Mutations in a minibinder modelled against Immunity protein 8

A helical tryptophan stands out in the binding site on Immunity protein 8 from Pasteurellaceae, a surface otherwise formed by strands and loops rich in acidic and aromatic residues. The binder is a 91-residue miniprotein. All structures and binding outcomes described here are computed predictions, and none has been measured.

Target sequence: MRAELKFIDFNGNIATKEDAQLLMCNPEYYLPLCLAIGEKDVDGSDYFYVDVYSLEYIEKKKVFLGSKSIVCSLDDFDELENQIREIISSIEGNFWEDILKILRELFRWEYEDHKFLEMP

Starting binder: MIVVYVPPSLSEAVAARLRRAVEELLGEPVEVVRDPDADPAPFSSPDGRVRVFHRRGPPGWPDYLEVRVDGRRAYLPLIDDPDAPYYVPPR

Folding the sequences together gives this model.
């Protein structure tokens, strides 16, 4: 089975794809993304979070300790999305748990710290 | 009245629970209509006020629908039982 990016969720600080594109016009941009990732050709997705930093943003910080992040030289959101989609589509495994292990190394999984308690 | 067009793959039990959840969030009558041309989740009402996302549950939990209406949410486990619960957190 393969992973698939279902969509990028815009329901927070960045409300639309157009807002993300406008943000990337600032050469020192920081773009937090919510990626909806699931199994290819199967309904359903989990949310995964990643922070995208421009090269100039990192250069201004001088020292960067990155986790679950992308350093990006692009100024076009559609091109960035396509690159993320390609990376995710290359992730394969026998079971979803195998794919999920790889995804959790790259991105912050929405259930990373979840306790398996009864839903309220 | 708001109309939500749902994919044919959505069971009658889940569709009935979806109607009730959206009515609770909106406070007005809702009609759910099966549409063979409706996309599987994510799908939305024509005016975009109701958005429905298919979410995977954490390990050992069922998949569920996340229903978003005007900044409020409901969580609706994909259980084929019209009496199964759904959860609407307080505002």
């Amino acid at each position: 089975m393969r992973a698939e990016l279902k969509f990028i969720d815009f329901n927070g600080n960045i409300a639309t794809k157009e807002d993300a594109q406008l943000l990337m016009c600032n050469p020192e941009y920081y773009l937090p993304l919510c990626l909806a990732i699931g199994e290819k050709d199967v309904d359903g997705s989990d949310y995964f979070y990643v922070d995208v930093y421009s090269l100039e943003y990192i250069e201004k910080k001088k020292v960067f300790l990155g986790s679950k992040s992308i350093v990006c030289s692009l100024d076009d959101f559609d091109e960035l999305e396509n690159q993320i989609r390609e990376i995710i589509s290359s992730i394969e495994g026998n079971f979803w748990e195998d794919i999920l292990k790889i995804l959790r190394e790259l991105f912050r999984w929405e259930y990373e710290d979840h306790k398996f308690l009864e839903m309220p | 009245m708001i109309v939500v067009y749902v994919p044919p793959s959505l069971s009658e039990a889940v569709a009935a629970r979806l109607r009730r959840a959206v009515e609770e969030l909106l406070g007005e009558p809702v009609e759910v209509v099966r549409d063979p041309d409706a996309d599987p989740a994510p799908f939305s009402s024509p005016d975009g006020r109701v958005r429905v996302f298919h979410r995977r549950g954490p390990p050992g939990w069922p998949d569920y629908l996340e229903v978003r209406v005007d900044g409020r949410r409901a969580y609706l486990p994909l259980i084929d039982d019209p009496d199964a619960p759904y959860y609407v957190p307080p505002r």

In the starting model, binder residues F53 to R56 run alongside a target strand, with H54 and R56 making backbone hydrogen bonds to target S45. Each design is compared with the reference, meaning the best design so far, initially the starting binder.

H54->L/R56->K is predicted to be strongly unfavorable for binding. In the reference, binder H54 lies against target D43 and G44, while R56 contacts G44, S45, D46 and the tryptophan, W96. The mutant has no reliable placement on the target. Leucine removes a polar ring beside an acidic loop, and lysine keeps the charge without arginine's flat guanidinium group; either could be responsible.

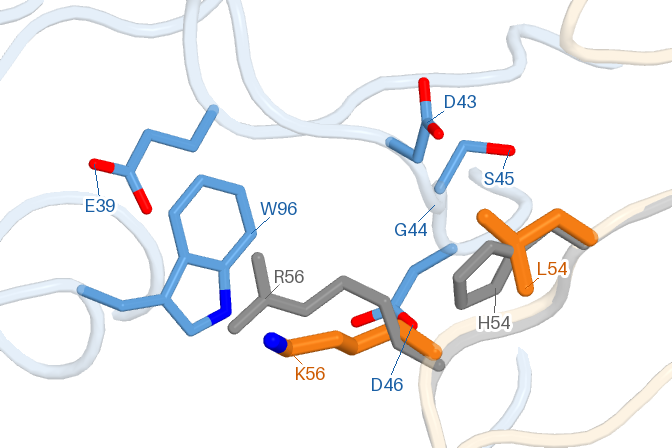
H54->L/R56->K laid onto the reference pose near target D43, G44, S45, D46 and W96, with old side chains gray, new ones orange and target residues blue. The close-ups each come from a single predicted structure, whose polar contacts are dashed; the text counts only contacts that most of the models share.

Engineered into the reference, P42->Q/W61->L loosens predicted binding. Binder P42 has no persistent target contact, whereas the loop residue W61 rests on target L117, E118 and M119. The smaller leucine may cover that patch poorly, but the complex is too uncertain to show new contacts or separate the mutations.

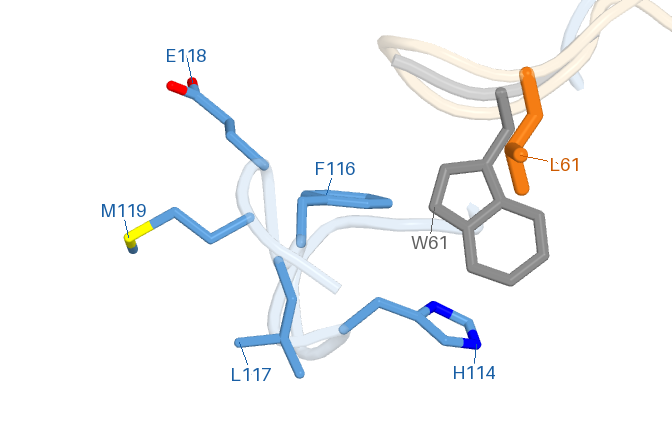
W61->L near target L117, E118 and M119.

Introduced into the reference, P42->Q/F53->M produces a gain in predicted binding. Binder M53 keeps phenylalanine's contact with target F7, and Q42 now joins it. Nearby, binder A41 meets target K6 and F7, and P40 meets D43, although binder E66 and R68 lose their hydrogen bonds to target Y47 and P59 leaves W109. Flexible side chains may let this edge of the binder settle around F7, though neither mutation is tested alone. This design becomes the reference.

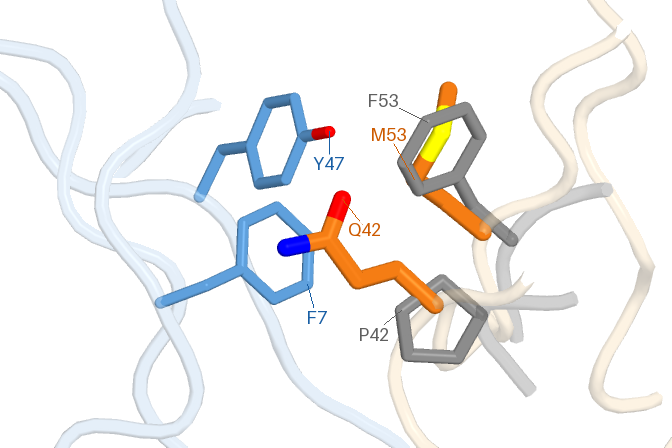
P42->Q/F53->M with target F7 and Y47.

The effect of L76->V on computed binding is unfavorable. Neither residue at this binder strand position maintains contact with the target, and the mutant even recovers the contacts of binder P59 with target W109 and binder R68 with target Y47. The contacts do not explain the loss.

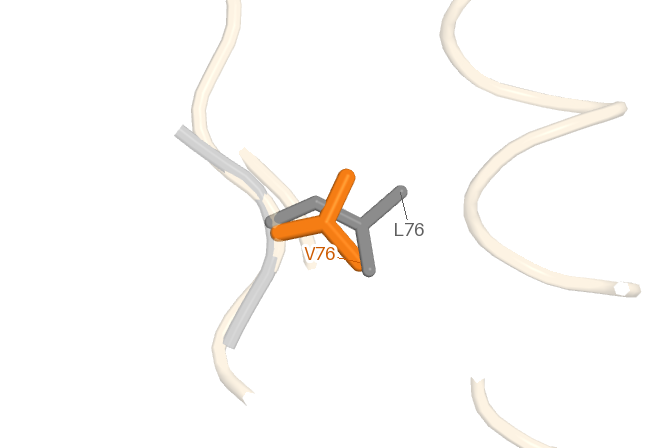
L76->V, with no target residue close enough to be drawn.

With H54->T/E66->D, the modelled complex seems much more loosely bound. Binder E66 only grazes target Y47 in the reference, while H54 lies on D43 and G44 at the strand pairing. No dependable pose emerges. A second large loss involving H54 suggests that its ring matters, but both designs carry another mutation.

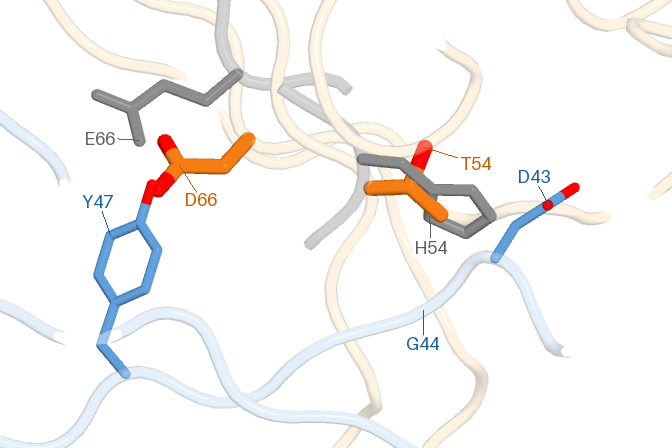
H54->T/E66->D near target D43, G44 and Y47.

Following R55->Y, the binder is predicted to bind much more weakly. Binder R55 rests on target Y47 and forms a salt bridge with E110; with tyrosine, the model finds no convincing arrangement. The mutation both removes a charge and puts a rigid ring in the middle of the contact strand, and this design cannot distinguish those effects.

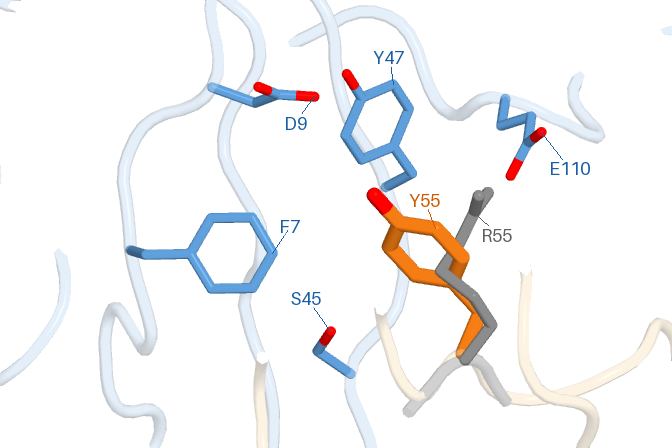
R55->Y among target F7, S45, Y47 and E110.

M53->V/R68->Y is strongly unfavorable in the prediction. The reference has binder M53 on target F7, and binder R68 paired with target D9 and touching N11. Valine has less reach than methionine, and tyrosine cannot supply the salt bridge. Both are plausible costs, but the mutant's position is unresolved.

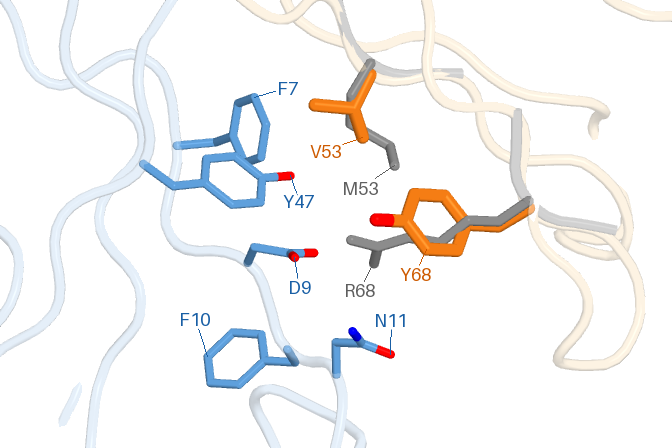
M53->V/R68->Y laid onto the reference pose near target F7, D9 and N11.

Engineered into the reference, R55->F/R56->Q greatly loosens predicted binding. It removes the binder arginines that face target E110 and D46, the latter arginine also touching W96 and making a backbone hydrogen bond with Y111. No credible complex remains. A ring at position 55 may suffice to explain this, so the contribution of Q56 is unknown.

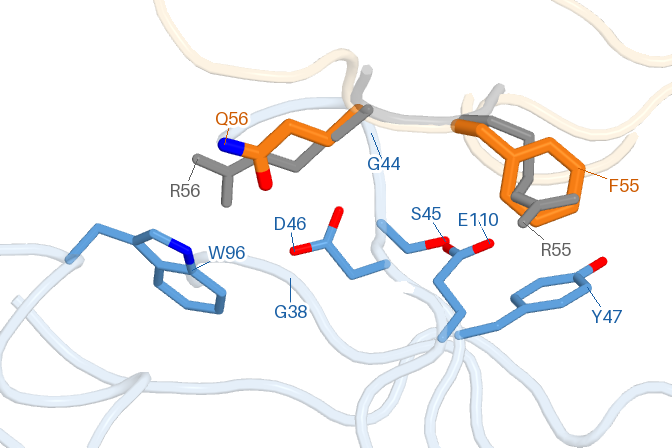
R55->F/R56->Q laid onto the reference pose near target D46, Y47, W96 and E110.

Introduced into the reference, S9->F/P59->W produces a large loss in predicted binding. Binder S9 lies at the fringe of target D43, and binder P59 sits against target F116. The mutant cannot be placed with confidence. Phenylalanine is a poor partner for a carboxylate, and tryptophan replaces a compact residue that restrains its loop, so either change could contribute.

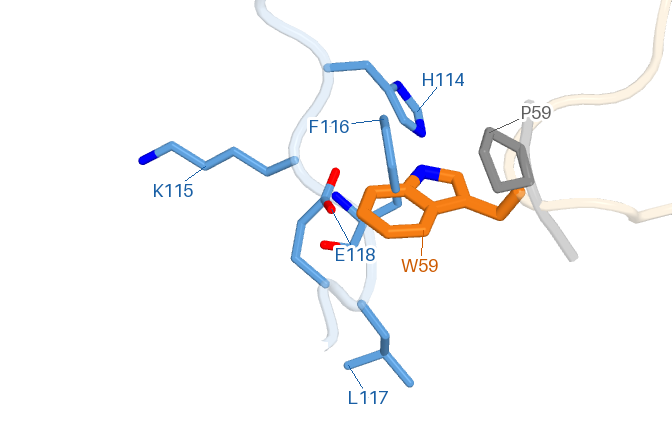
P59->W laid onto the reference pose near target H114, F116 and L117.

The effect of A41->N on computed binding is favorable. The new asparagine in this binder loop retains alanine's packing on target K6 and F7 and adds a hydrogen bond to the backbone of G44. That bond probably accounts for the gain, since a short amide suits an accessible backbone group. Binder R56 loses its backbone hydrogen bond with target Y111, but the design becomes the reference.

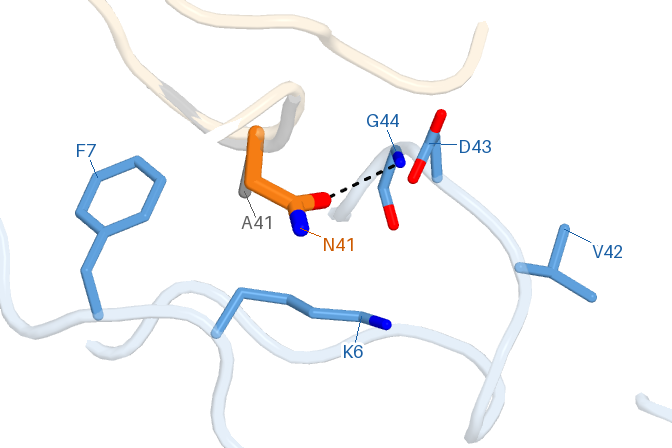
A41->N beside target K6, F7 and G44.

With N41->S/R55->Y, the modelled complex seems far more loosely bound, and its geometry is uncertain. Serine at binder position 41 may be too short to reach target G44, and tyrosine again displaces the arginine facing Y47 and E110. Because R55->Y alone already gives a large loss, this says little about serine.

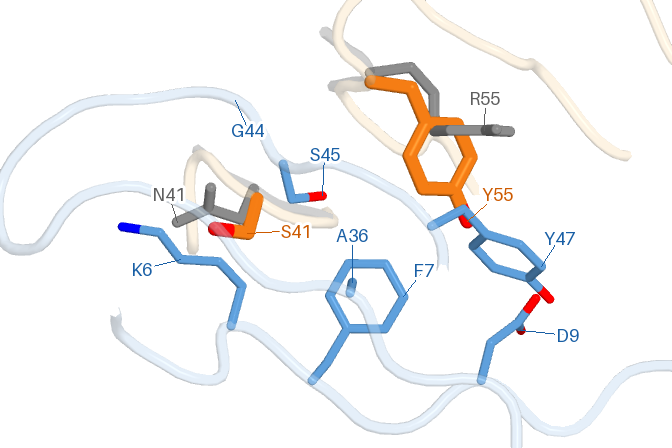
N41->S/R55->Y near target K6, F7, G44 and Y47.

Following R55->T/R73->N, the binder is predicted to bind about as strongly as before. Binder T55 gives up the salt bridge with target E110 but packs on Y47 and hydrogen bonds to it. Binder R56 gains a salt bridge with target D46, binder P58 leaves target Y111, and N73 loses arginine's marginal contact with target N11. The charge at position 55 thus appears replaceable, suggesting that the aromatic mutations suffer from their shape. The reference is unchanged.

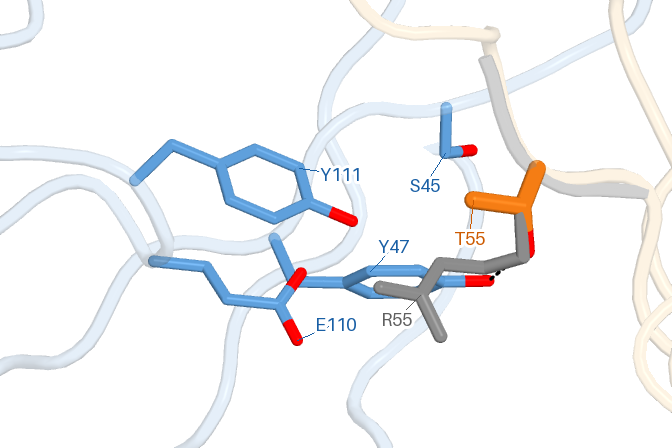
R55->T with target Y47, E110 and Y111.

R68->Q is predicted to be unfavorable. Binder R68 forms a salt bridge with target D9 and contacts N11, whereas the shorter, neutral glutamine holds no lasting target contact. This single mutation supports a need for a long, positive side chain here, consistent with the loss in the design containing Y68.

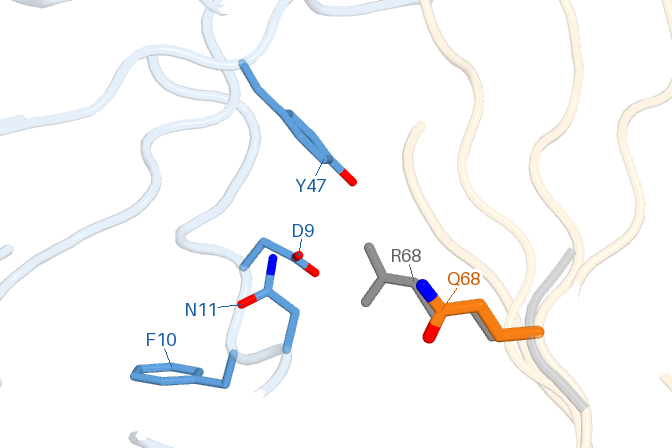
R68->Q near target D9 and N11.

Engineered into the reference, N41->P sharply loosens predicted binding and leaves no trustworthy pose. Proline cannot reproduce the hydrogen bond from binder N41 to target G44. Alanine also lacks that bond yet supports a modelled complex, so proline probably does further harm by distorting the loop that meets target K6 and F7.

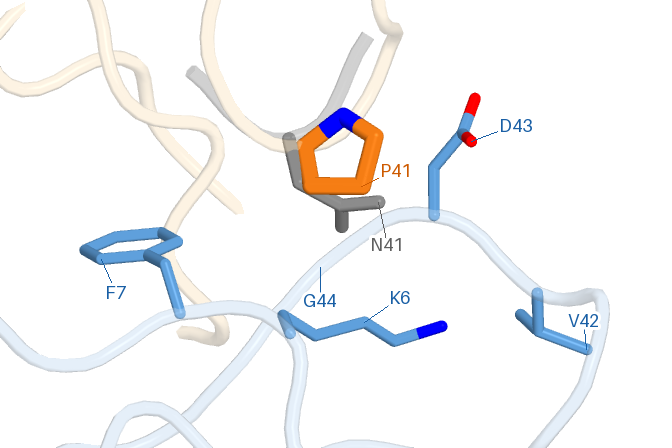
N41->P beside target K6, F7 and G44.

Introduced into the reference, S9->K/W61->E produces a gain in predicted binding. Binder K9 forms a salt bridge with target D43, which serine scarcely reaches. Binder E61 abandons tryptophan's contact with target M119 and only brushes H114, while binder P59 regains target W109 and R56 recovers its backbone hydrogen bond with Y111. The new charge pair is an attractive explanation, but the mutations are not separated. Tryptophan at position 61 is dispensable in this setting, and the design becomes the reference.

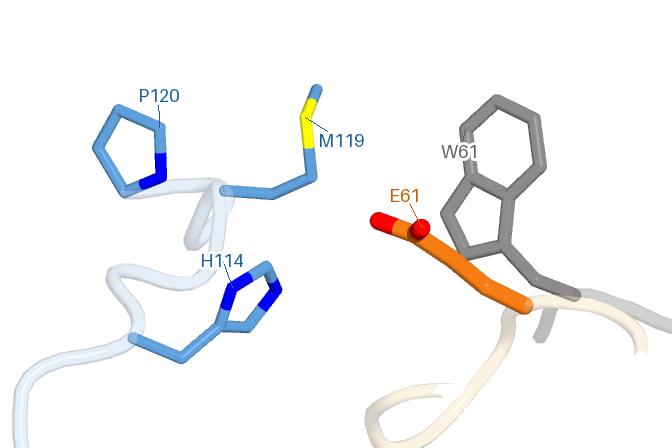
W61->E near target H114 and M119.

The effect of M1->G/Y5->H on computed binding is roughly neutral. Binder positions 1 and 5, at the terminus and in the first strand, have no sustained target contact before or after mutation, which fits the result. The reference is retained.

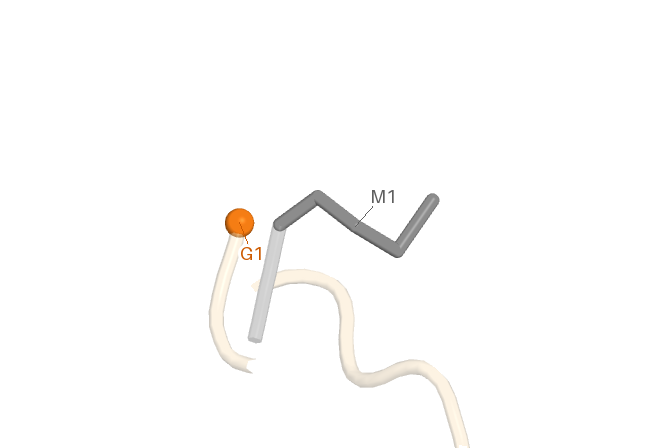
M1->G, with no target residue close enough to be drawn.

The best design overall carries S9->K/A41->N/P42->Q/F53->M/W61->E. Its predicted binding is far better than that of the starting binder, and its interface is modelled with confidence.

Final binder: MIVVYVPPKLSEAVAARLRRAVEELLGEPVEVVRDPDADPNQFSSPDGRVRVMHRRGPPGEPDYLEVRVDGRRAYLPLIDDPDAPYYVPPR

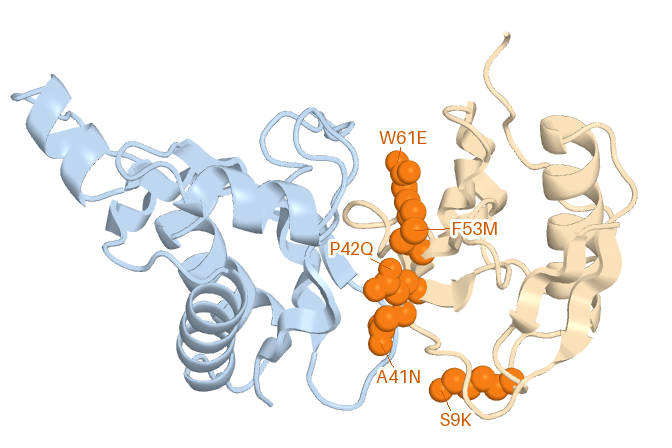
The final complex, with the target pale blue, the binder pale orange and side chains that differ from the start shown as orange spheres.

The predictions favor a binder that pairs its backbone with target S45 through H54 and R56, with R56 also reaching D46 and W96. Both residues are best retained, although neither is mutated alone. Long, positive side chains suit the target's acidic loops: binder R68 and R51 pair with target D9, and binder K9 with target D43. Around target F7, the models favor flexible M53 and Q42 together with N41, whose amide reaches the G44 backbone. Binder position 55 accepts arginine or threonine against target Y47. Binder P58 and P59 cover the aromatic patch of target W109, Y111, H114 and F116, and binder Y64 hydrogen bonds to Y111.

The predictions disfavor an aromatic ring at binder position 55, proline at 41, loss of the charge at 68 and valine at 76. With less certainty, because the mutations occur together, they also disfavor large aromatic residues at 9 and 59.